Designing a minibinder against a DUF2199 protein

The target was a DUF2199 domain-containing protein from Actinomycetota, possibly a single domain of it: MHWVCASCGEEHEGLPLDFGFDEPAYWDGGRADEDFLTSDLCVWTDDDGARSYFVRGILSLPVPELDERFVYGVWGSLSAESFEQLLAHWDDPKRVEDPPYFSWLSNSIPGYPETLSLRSNVVTNALELRPSIVLADDDDHPLAREQRTGITVARVQEIAGLLLHA

The starting binder had 78 residues: REENERLPELIERLEEILESEDLDDERHEELIEEAERIVASFEDDGDDDADESPTVRWLLPLIRWLIRRYRRRKLASR

Computed backbone of the complex, before any changes:
């Protein structure tokens, strides 16, 4: 698909339908011996010795015009108890029966008002899929609204322009 | 065996294998077999490291999951 970029005015080929973060916003290479970052999980210890836990998930925006989704790969924080349970079930096909796990969104997404600490749920999926990150249904934040209502192709092109020229 | 201190490194290597397009690399199979042995050692053991560190408890399911993805991908490539 060819499209004209609102950010630069030039024609681009190929409409990207995803953008991902490799780490939660707080990650700085690890501080404590038990800190780690993988493609899916993170444990991080702050200056006061408090431990934080994160999982990577998929925050999808429906794009009805294309019968597709625009996908953000983002990180959500979890309580110690939720992290333990999520990990205990990580390789268990029955994990799809888990209740949603409360989470704080742990990335700042360009082009939105601040997205850090948006209320969300981590919803487990089949074993071959990352969990879904679903923003609170009652939140009026633009990203939460877009997740509920979907976005147009024009909006995808606007997002793509911002991400390409950031 | 120093599996506890090496688990994040093992996961990084497994993730690299899954991102690789070279499905026939024998070095990949050797690492997967090593990972399988490491997981098995925690399932069978009455080891003296009985205080399972949180890191082991957290990362073993992830390692199993990565191994399964490799084995499934390898089978599908035939």
């Amino acid at each position: 698909m060819h499209w004209v970029c609102a950010s630069c005015g030039e024609e681009h080929e190929g409409l990207p339908l995803d953008f991902g973060f490799d780490e939660p916003a707080y990650w700085d290479g690890g501080r404590a011996d038990e800190d780690f970052l993988t493609s899916d999980l993170c444990v991080w210890t702050d200056d006061d010795g408090a431990r934080s836990y994160f999982v990577r998930g998929i925050l999808s925006l429906p794009v009805p015009e294309l019968d597709e989704r625009f996908v953000y790969g983002v990180w959500g924080s979890l309580s110690a108890e939720s992290f333990e349970q999520l990990l205990a079930h990580w390789d268990d096909p029955k994990r799809v029966e888990d209740p949603p796990y409360f989470s704080w969104l742990s990335n700042s997404i360009p082009g939105y008002p601040e997205t850090l600490s948006l209320r969300s749920n981590v919803v487990t999926n089949a074993l071959e899929l990352r969990p879904s990150i679903v923003l609170a249904d009652d939140d009026d934040h633009p990203l939460a609204r877009e997740q509920r209502t979907g976005i147009t192709v024009a909006r995808v092109q606007e997002i793509a322009g911002l991400l390409l020229h950031a | 065996r120093e599996e506890n201190e090496r688990l994040p490194e093992l996961i990084e290597r497994l993730e690299e294998i899954l991102e690789s397009e070279d499905l026939d690399d024998e070095r990949h199979e050797e690492l997967i077999e090593e990972a399988e042995r490491i997981v098995a050692s925690f399932e069978d053991d009455g080891d003296d490291d009985a205080d399972e560190s949180p890191t082991v408890r957290w990362l073993l399911p992830l390692i199993r999951w990565l191994i399964r993805r490799y084995r499934r991908r390898k089978l599908a490539s035939r």

The site combined target strand residues (L41, V43, R51, Y53), helical residues (F83, E84, L87) and loop residues (D33, E34, F36, T38, S39, D40, W90, D91, L127). The binder met it with its first and third helices. All structures and changes in binding described here were computed, and none was measured in a laboratory. Each variant was compared with the reference, the best design up to that point.

The first variant combined L59A and L62F, and predicted binding was much weaker. In the binder's third helix, L59 had rested on target F36, and L62 on target T38 and W90. Alanine may have left a gap, or phenylalanine may have crowded its neighbours, but no reliable complex emerged to show which.

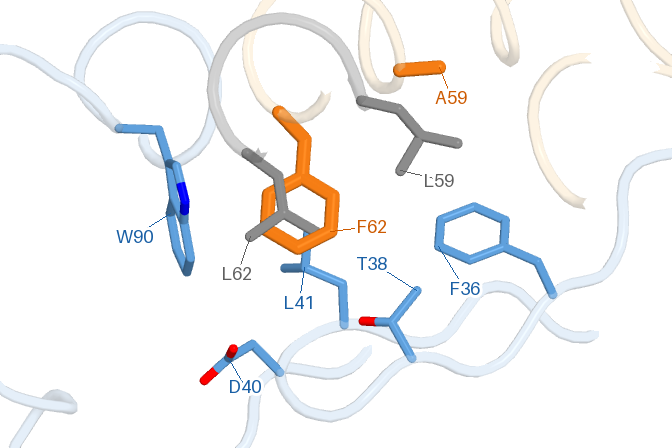
Binder changes L59A and L62F near target F36, T38 and W90, with old side chains in gray, new ones in orange and target residues in blue. In every panel, a dashed line is a polar contact in that particular model; the text follows the consensus of the predictions, so the two can differ.

E15A with R57Y came out far behind in the prediction. In the first helix, E15 had hydrogen-bonded to target S39, including its backbone, while R57 in the third had formed a salt bridge with target E84. Neither replacement could reproduce that chemistry, and the binder's placement became uncertain.

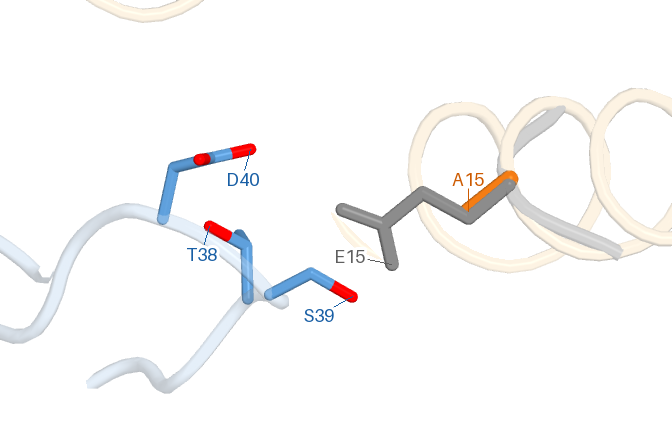
Binder E15A near target T38, S39 and D40, with the variant overlaid on the earlier pose.

Pairing P8N with R68W was predicted to be severely damaging. Binder P8 had lain against target F36, and R68 had paired with target D91. A polar amide may suit the aromatic ring poorly, and tryptophan is bulky and uncharged, but without a trustworthy pose neither could be singled out.

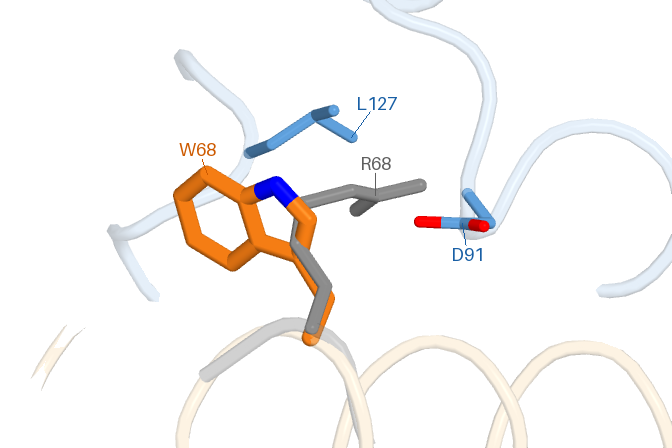
Binder R68W near target D91 and L127, superimposed on the earlier pose.

P8L alone outperformed the start in silico and became the reference. Leucine kept the contact with target F36, and binder R1, L62 and W65 gained contacts with target D33, L41 and D40, respectively. Leucine offers more nonpolar surface than proline and restores a backbone hydrogen-bond donor to the first helix, either of which could have improved the fit.

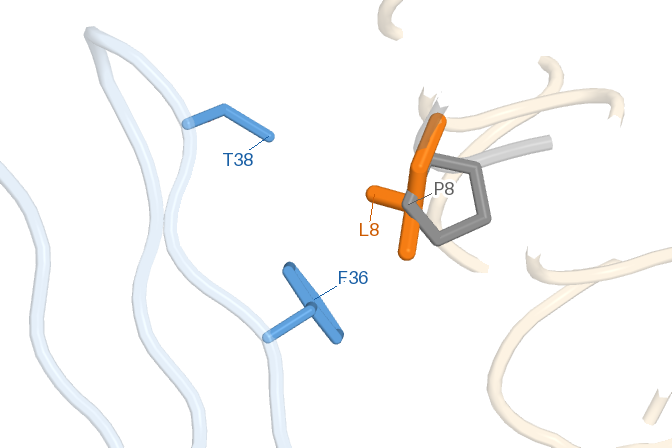
Binder P8L beside target F36 and T38.

L59M with R68L was predicted to be tolerated, with no clear gain, so the reference stayed. Methionine, flexible and close to leucine in size, still lay against target F36. L68 gave up the salt bridge to target D91 and only grazed L127, while binder T55 and W58 picked up contacts with target E34 and R51. The bridge therefore seemed dispensable in this setting.

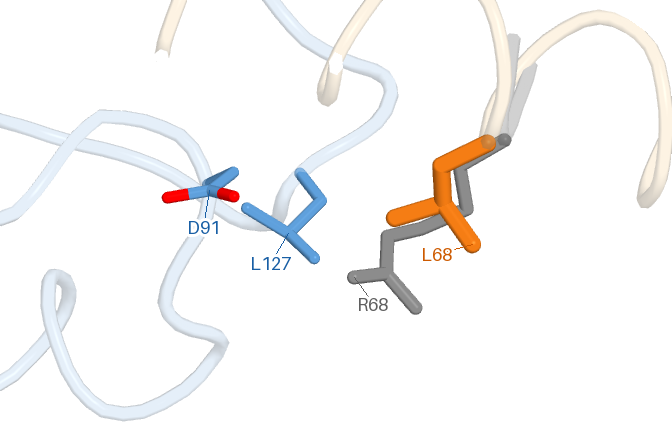
Binder R68L with target D91 and L127.

With R57F and W65V, predicted binding fell sharply and no dependable pose remained. Binder W65 had spread across target D40, W90 and D91 and hydrogen-bonded to the backbone of L127. Valine has neither that reach nor a side-chain donor, although the loss of R57's charge beside target E84 may also have mattered.

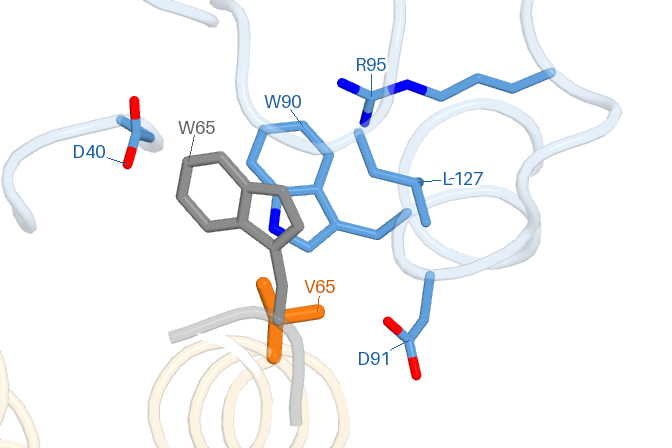
Binder W65V among target D40, W90, D91, R95 and L127.

R1K left predicted binding about the same and was not kept. The binder's terminal arginine had leaned on target D33, whereas lysine found no lasting partner, suggesting that this contact contributed little.

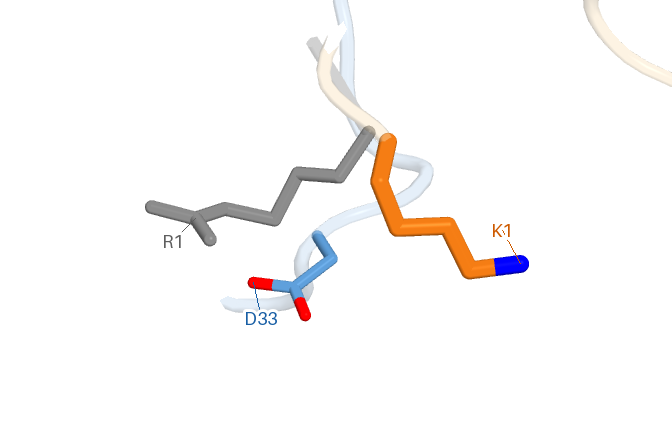
Binder R1K near target D33.

L62E with R72L came out ahead in the prediction, and both were carried forward. Binder L62 had simply packed against target T38, L41 and W90. Glutamate still touched L41 but hydrogen-bonded to T38 and W90, which may have outweighed its proximity to the negative charge of target D40. Position 72 only brushed target L127 and E128 before and after. Elsewhere, binder P61 reached target W90 and the R68 salt bridge disappeared. The new hydrogen bonds offered a plausible explanation, though E62 was never tested alone.

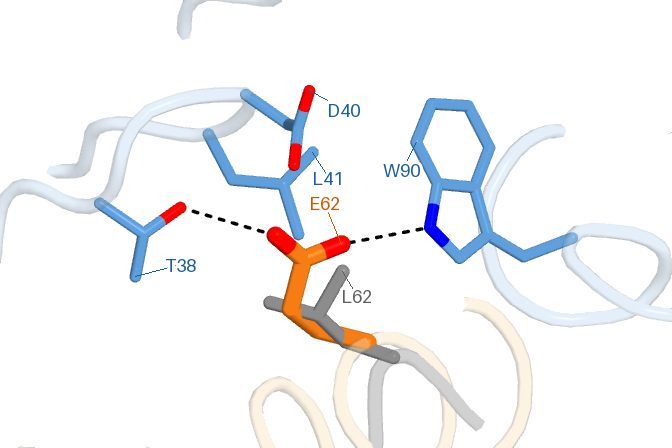
Binder L62E among target T38, D40, L41 and W90.

The variant carrying R57M and L59F underperformed badly in silico, with no credible placement. Methionine could not keep the salt bridge to target E84, and phenylalanine may have been too bulky against target F36, where leucine and methionine had both fitted.

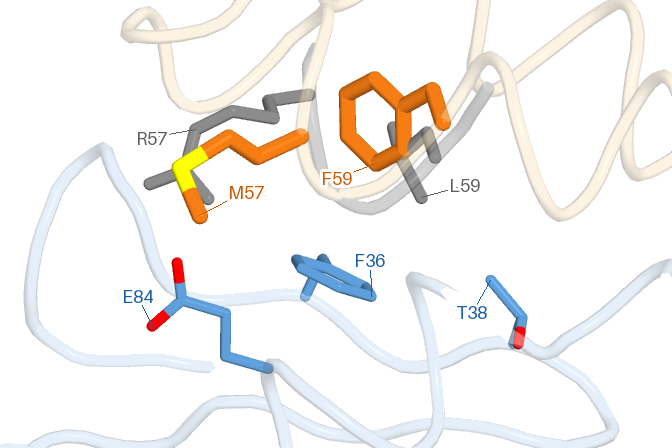
Binder L59F and R57M with target F36, T38 and E84.

L59I with E62D was also predicted to be highly damaging, and the pose could not be resolved. Aspartate is a methylene shorter than glutamate, so it may have missed target T38 and W90 while still carrying a charge near D40. Isoleucine branches closer to the backbone than leucine and may have met target F36 awkwardly. Even conservative changes can disturb a close fit.

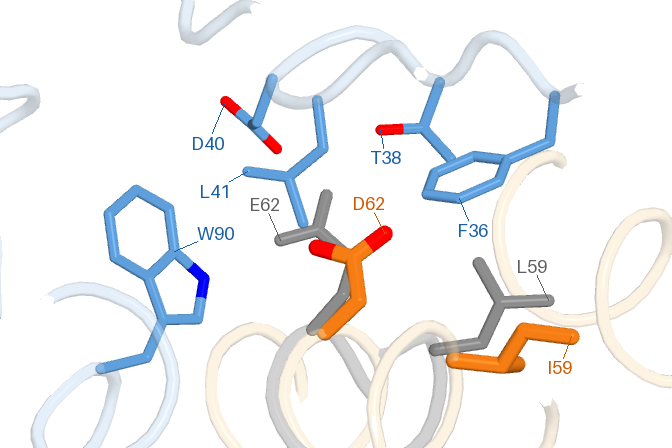
Binder E62D and L59I near target F36, T38, D40, L41 and W90, overlaid on the earlier pose.

For R1Y with R57Y, predicted binding was weaker. Neither tyrosine held a stable contact, so the interactions with target D33 and E84 at those positions were lost. Binder W58 also leaned onto E84 and away from target V43, R51 and Y53. Since R1K had lost its contact harmlessly, position 57 was the likelier, though unproven, cause.

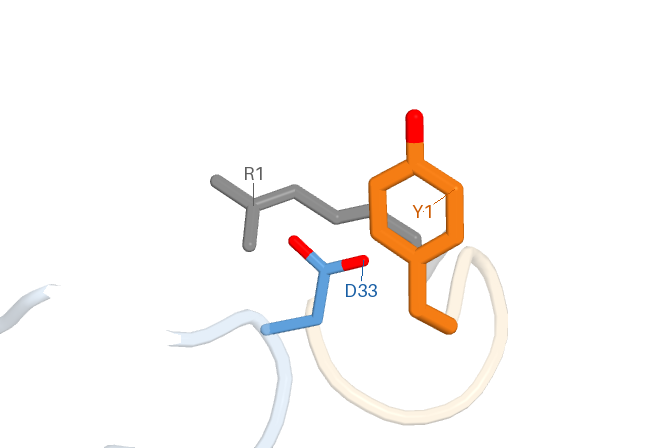
Binder R1Y near target D33.

P61I with L72F came out behind in the prediction. In the third helix, isoleucine touched target L87 as well as proline's partner W90, while F72 lost the faint contact with target L127 and E128. Binder R64 and W65 stopped packing against target D91, and W58 left R51, although R68 regained its salt bridge. These mixed shifts did not clearly explain the result.

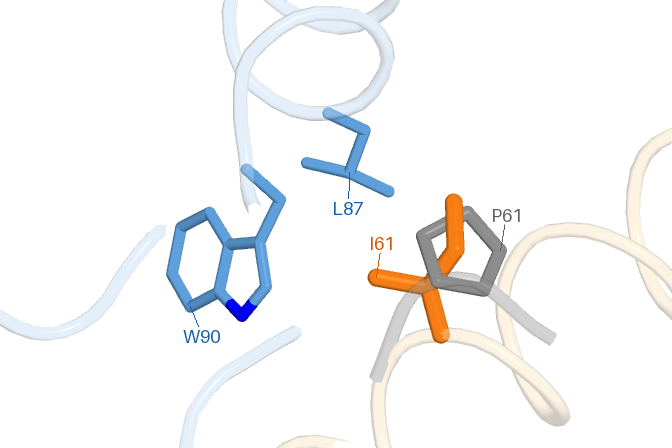
Binder P61I beside target L87 and W90.

R1A with W58K made predicted binding far weaker, leaving no convincing complex. Binder R1 had touched only target D33, but W58 had nestled among target F36, V43, R51, Y53, F83 and L87 and hydrogen-bonded to E84. A narrow, charged lysine would fill this largely hydrophobic pocket poorly, making it the probable culprit.

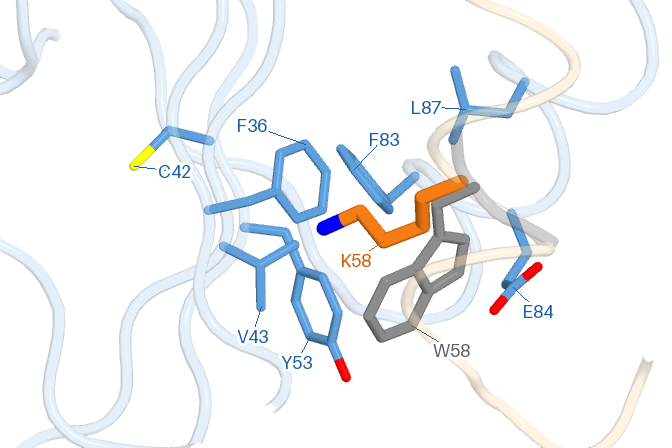
Binder W58K among target F36, V43, Y53, F83, E84 and L87, superimposed on the earlier pose.

N4K performed level with the reference in silico and was set aside. In the first helix, asparagine had scarcely reached target D33, whereas lysine hydrogen-bonded to the backbone of D33 and D35. Such bonds at the edge of an interface may gain little over bonds to water.

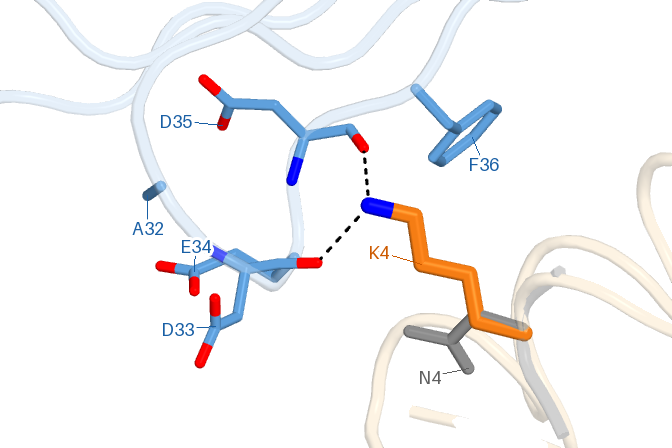
Binder N4K beside target residues A32 to F36.

R1S with W65Y was predicted to be advantageous, giving a new reference. Binder S1 hydrogen-bonded through its backbone to target D33, where arginine had only packed, and N4 bonded to that residue too. Y65 preserved the contacts with target W90 and D91 and the hydrogen bond to the L127 backbone, while trading packing on D40 for packing on L127. Binder L72 also settled against L127, and R69 no longer sat close to the like charge of target R130. Either change could have supplied the gain.

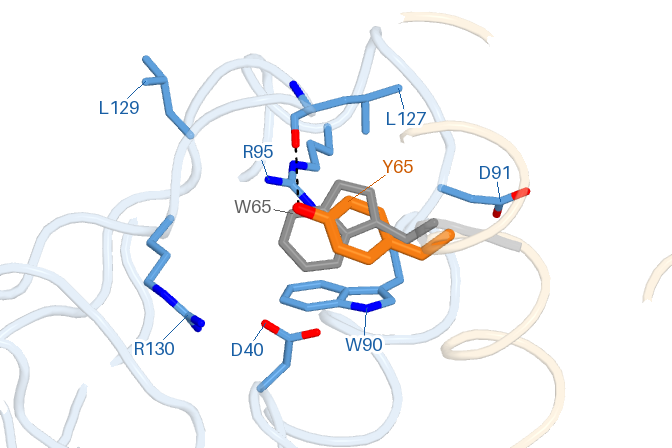
Binder W65Y among target D40, W90, D91, L127 and L129.

Y65K with L66V underperformed by a wide margin in silico. Binder K65 formed a salt bridge with target D40 and still touched W90, but lost D91 and L127. V66 gave up a marginal contact with D40, and binder E62 lost its hydrogen bond to target T38. The new charge pair apparently could not replace an aromatic ring with a hydrogen-bond donor.

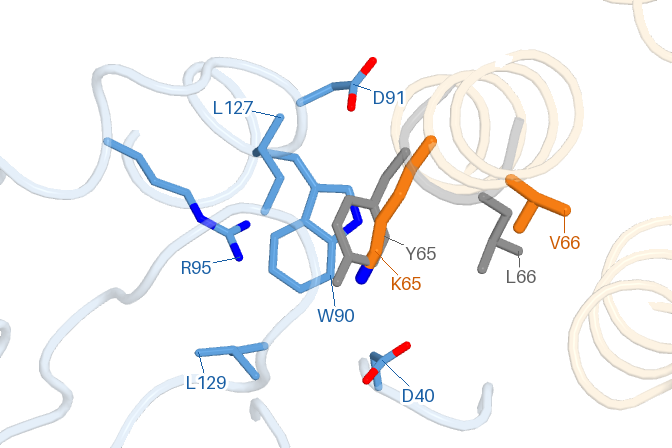
Binder Y65K and L66V near target D40, W90, D91 and L127.

The best design carried R1S, P8L, L62E, W65Y and R72L. Its interface was modelled with confidence, and its predicted binding was much stronger than the start's: SEENERLLELIERLEEILESEDLDDERHEELIEEAERIVASFEDDGDDDADESPTVRWLLPEIRYLIRRYRLRKLASR

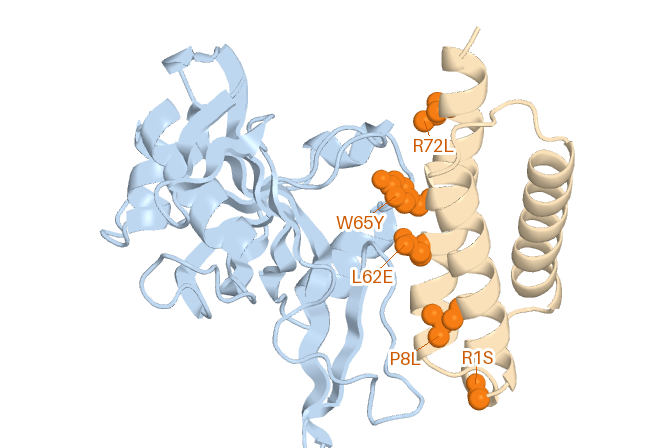
The final complex, with the target in pale blue, the binder in pale orange and side chains that differ from the start as orange spheres.

For this target, the predictions favor an interface carried mainly by the binder's third helix. They favor tryptophan at 58 in the pocket lined by target F36, V43, Y53, F83 and L87, and an aromatic donor at 65, tyrosine or tryptophan, spanning target W90, D91 and L127. Target F36 was best served by leucine at 8 and leucine or methionine at 59. Glutamate at 62 reached target T38 and W90, and glutamate at 15 bonded to S39. At the edges, the best design had serine at 1 beside target D33 and leucine at 72 against L127.

The predictions argue against lysine at 58 or 65, valine at 65, aspartate or phenylalanine at 62, and small, aromatic or beta-branched residues at 59, although all were tested alongside other changes. Arginine at 57 is worth keeping, since every variant replacing it fell behind, even though its salt bridge was not among the final contacts. Simply adding polar contacts at the rim brought no predicted benefit with N4K.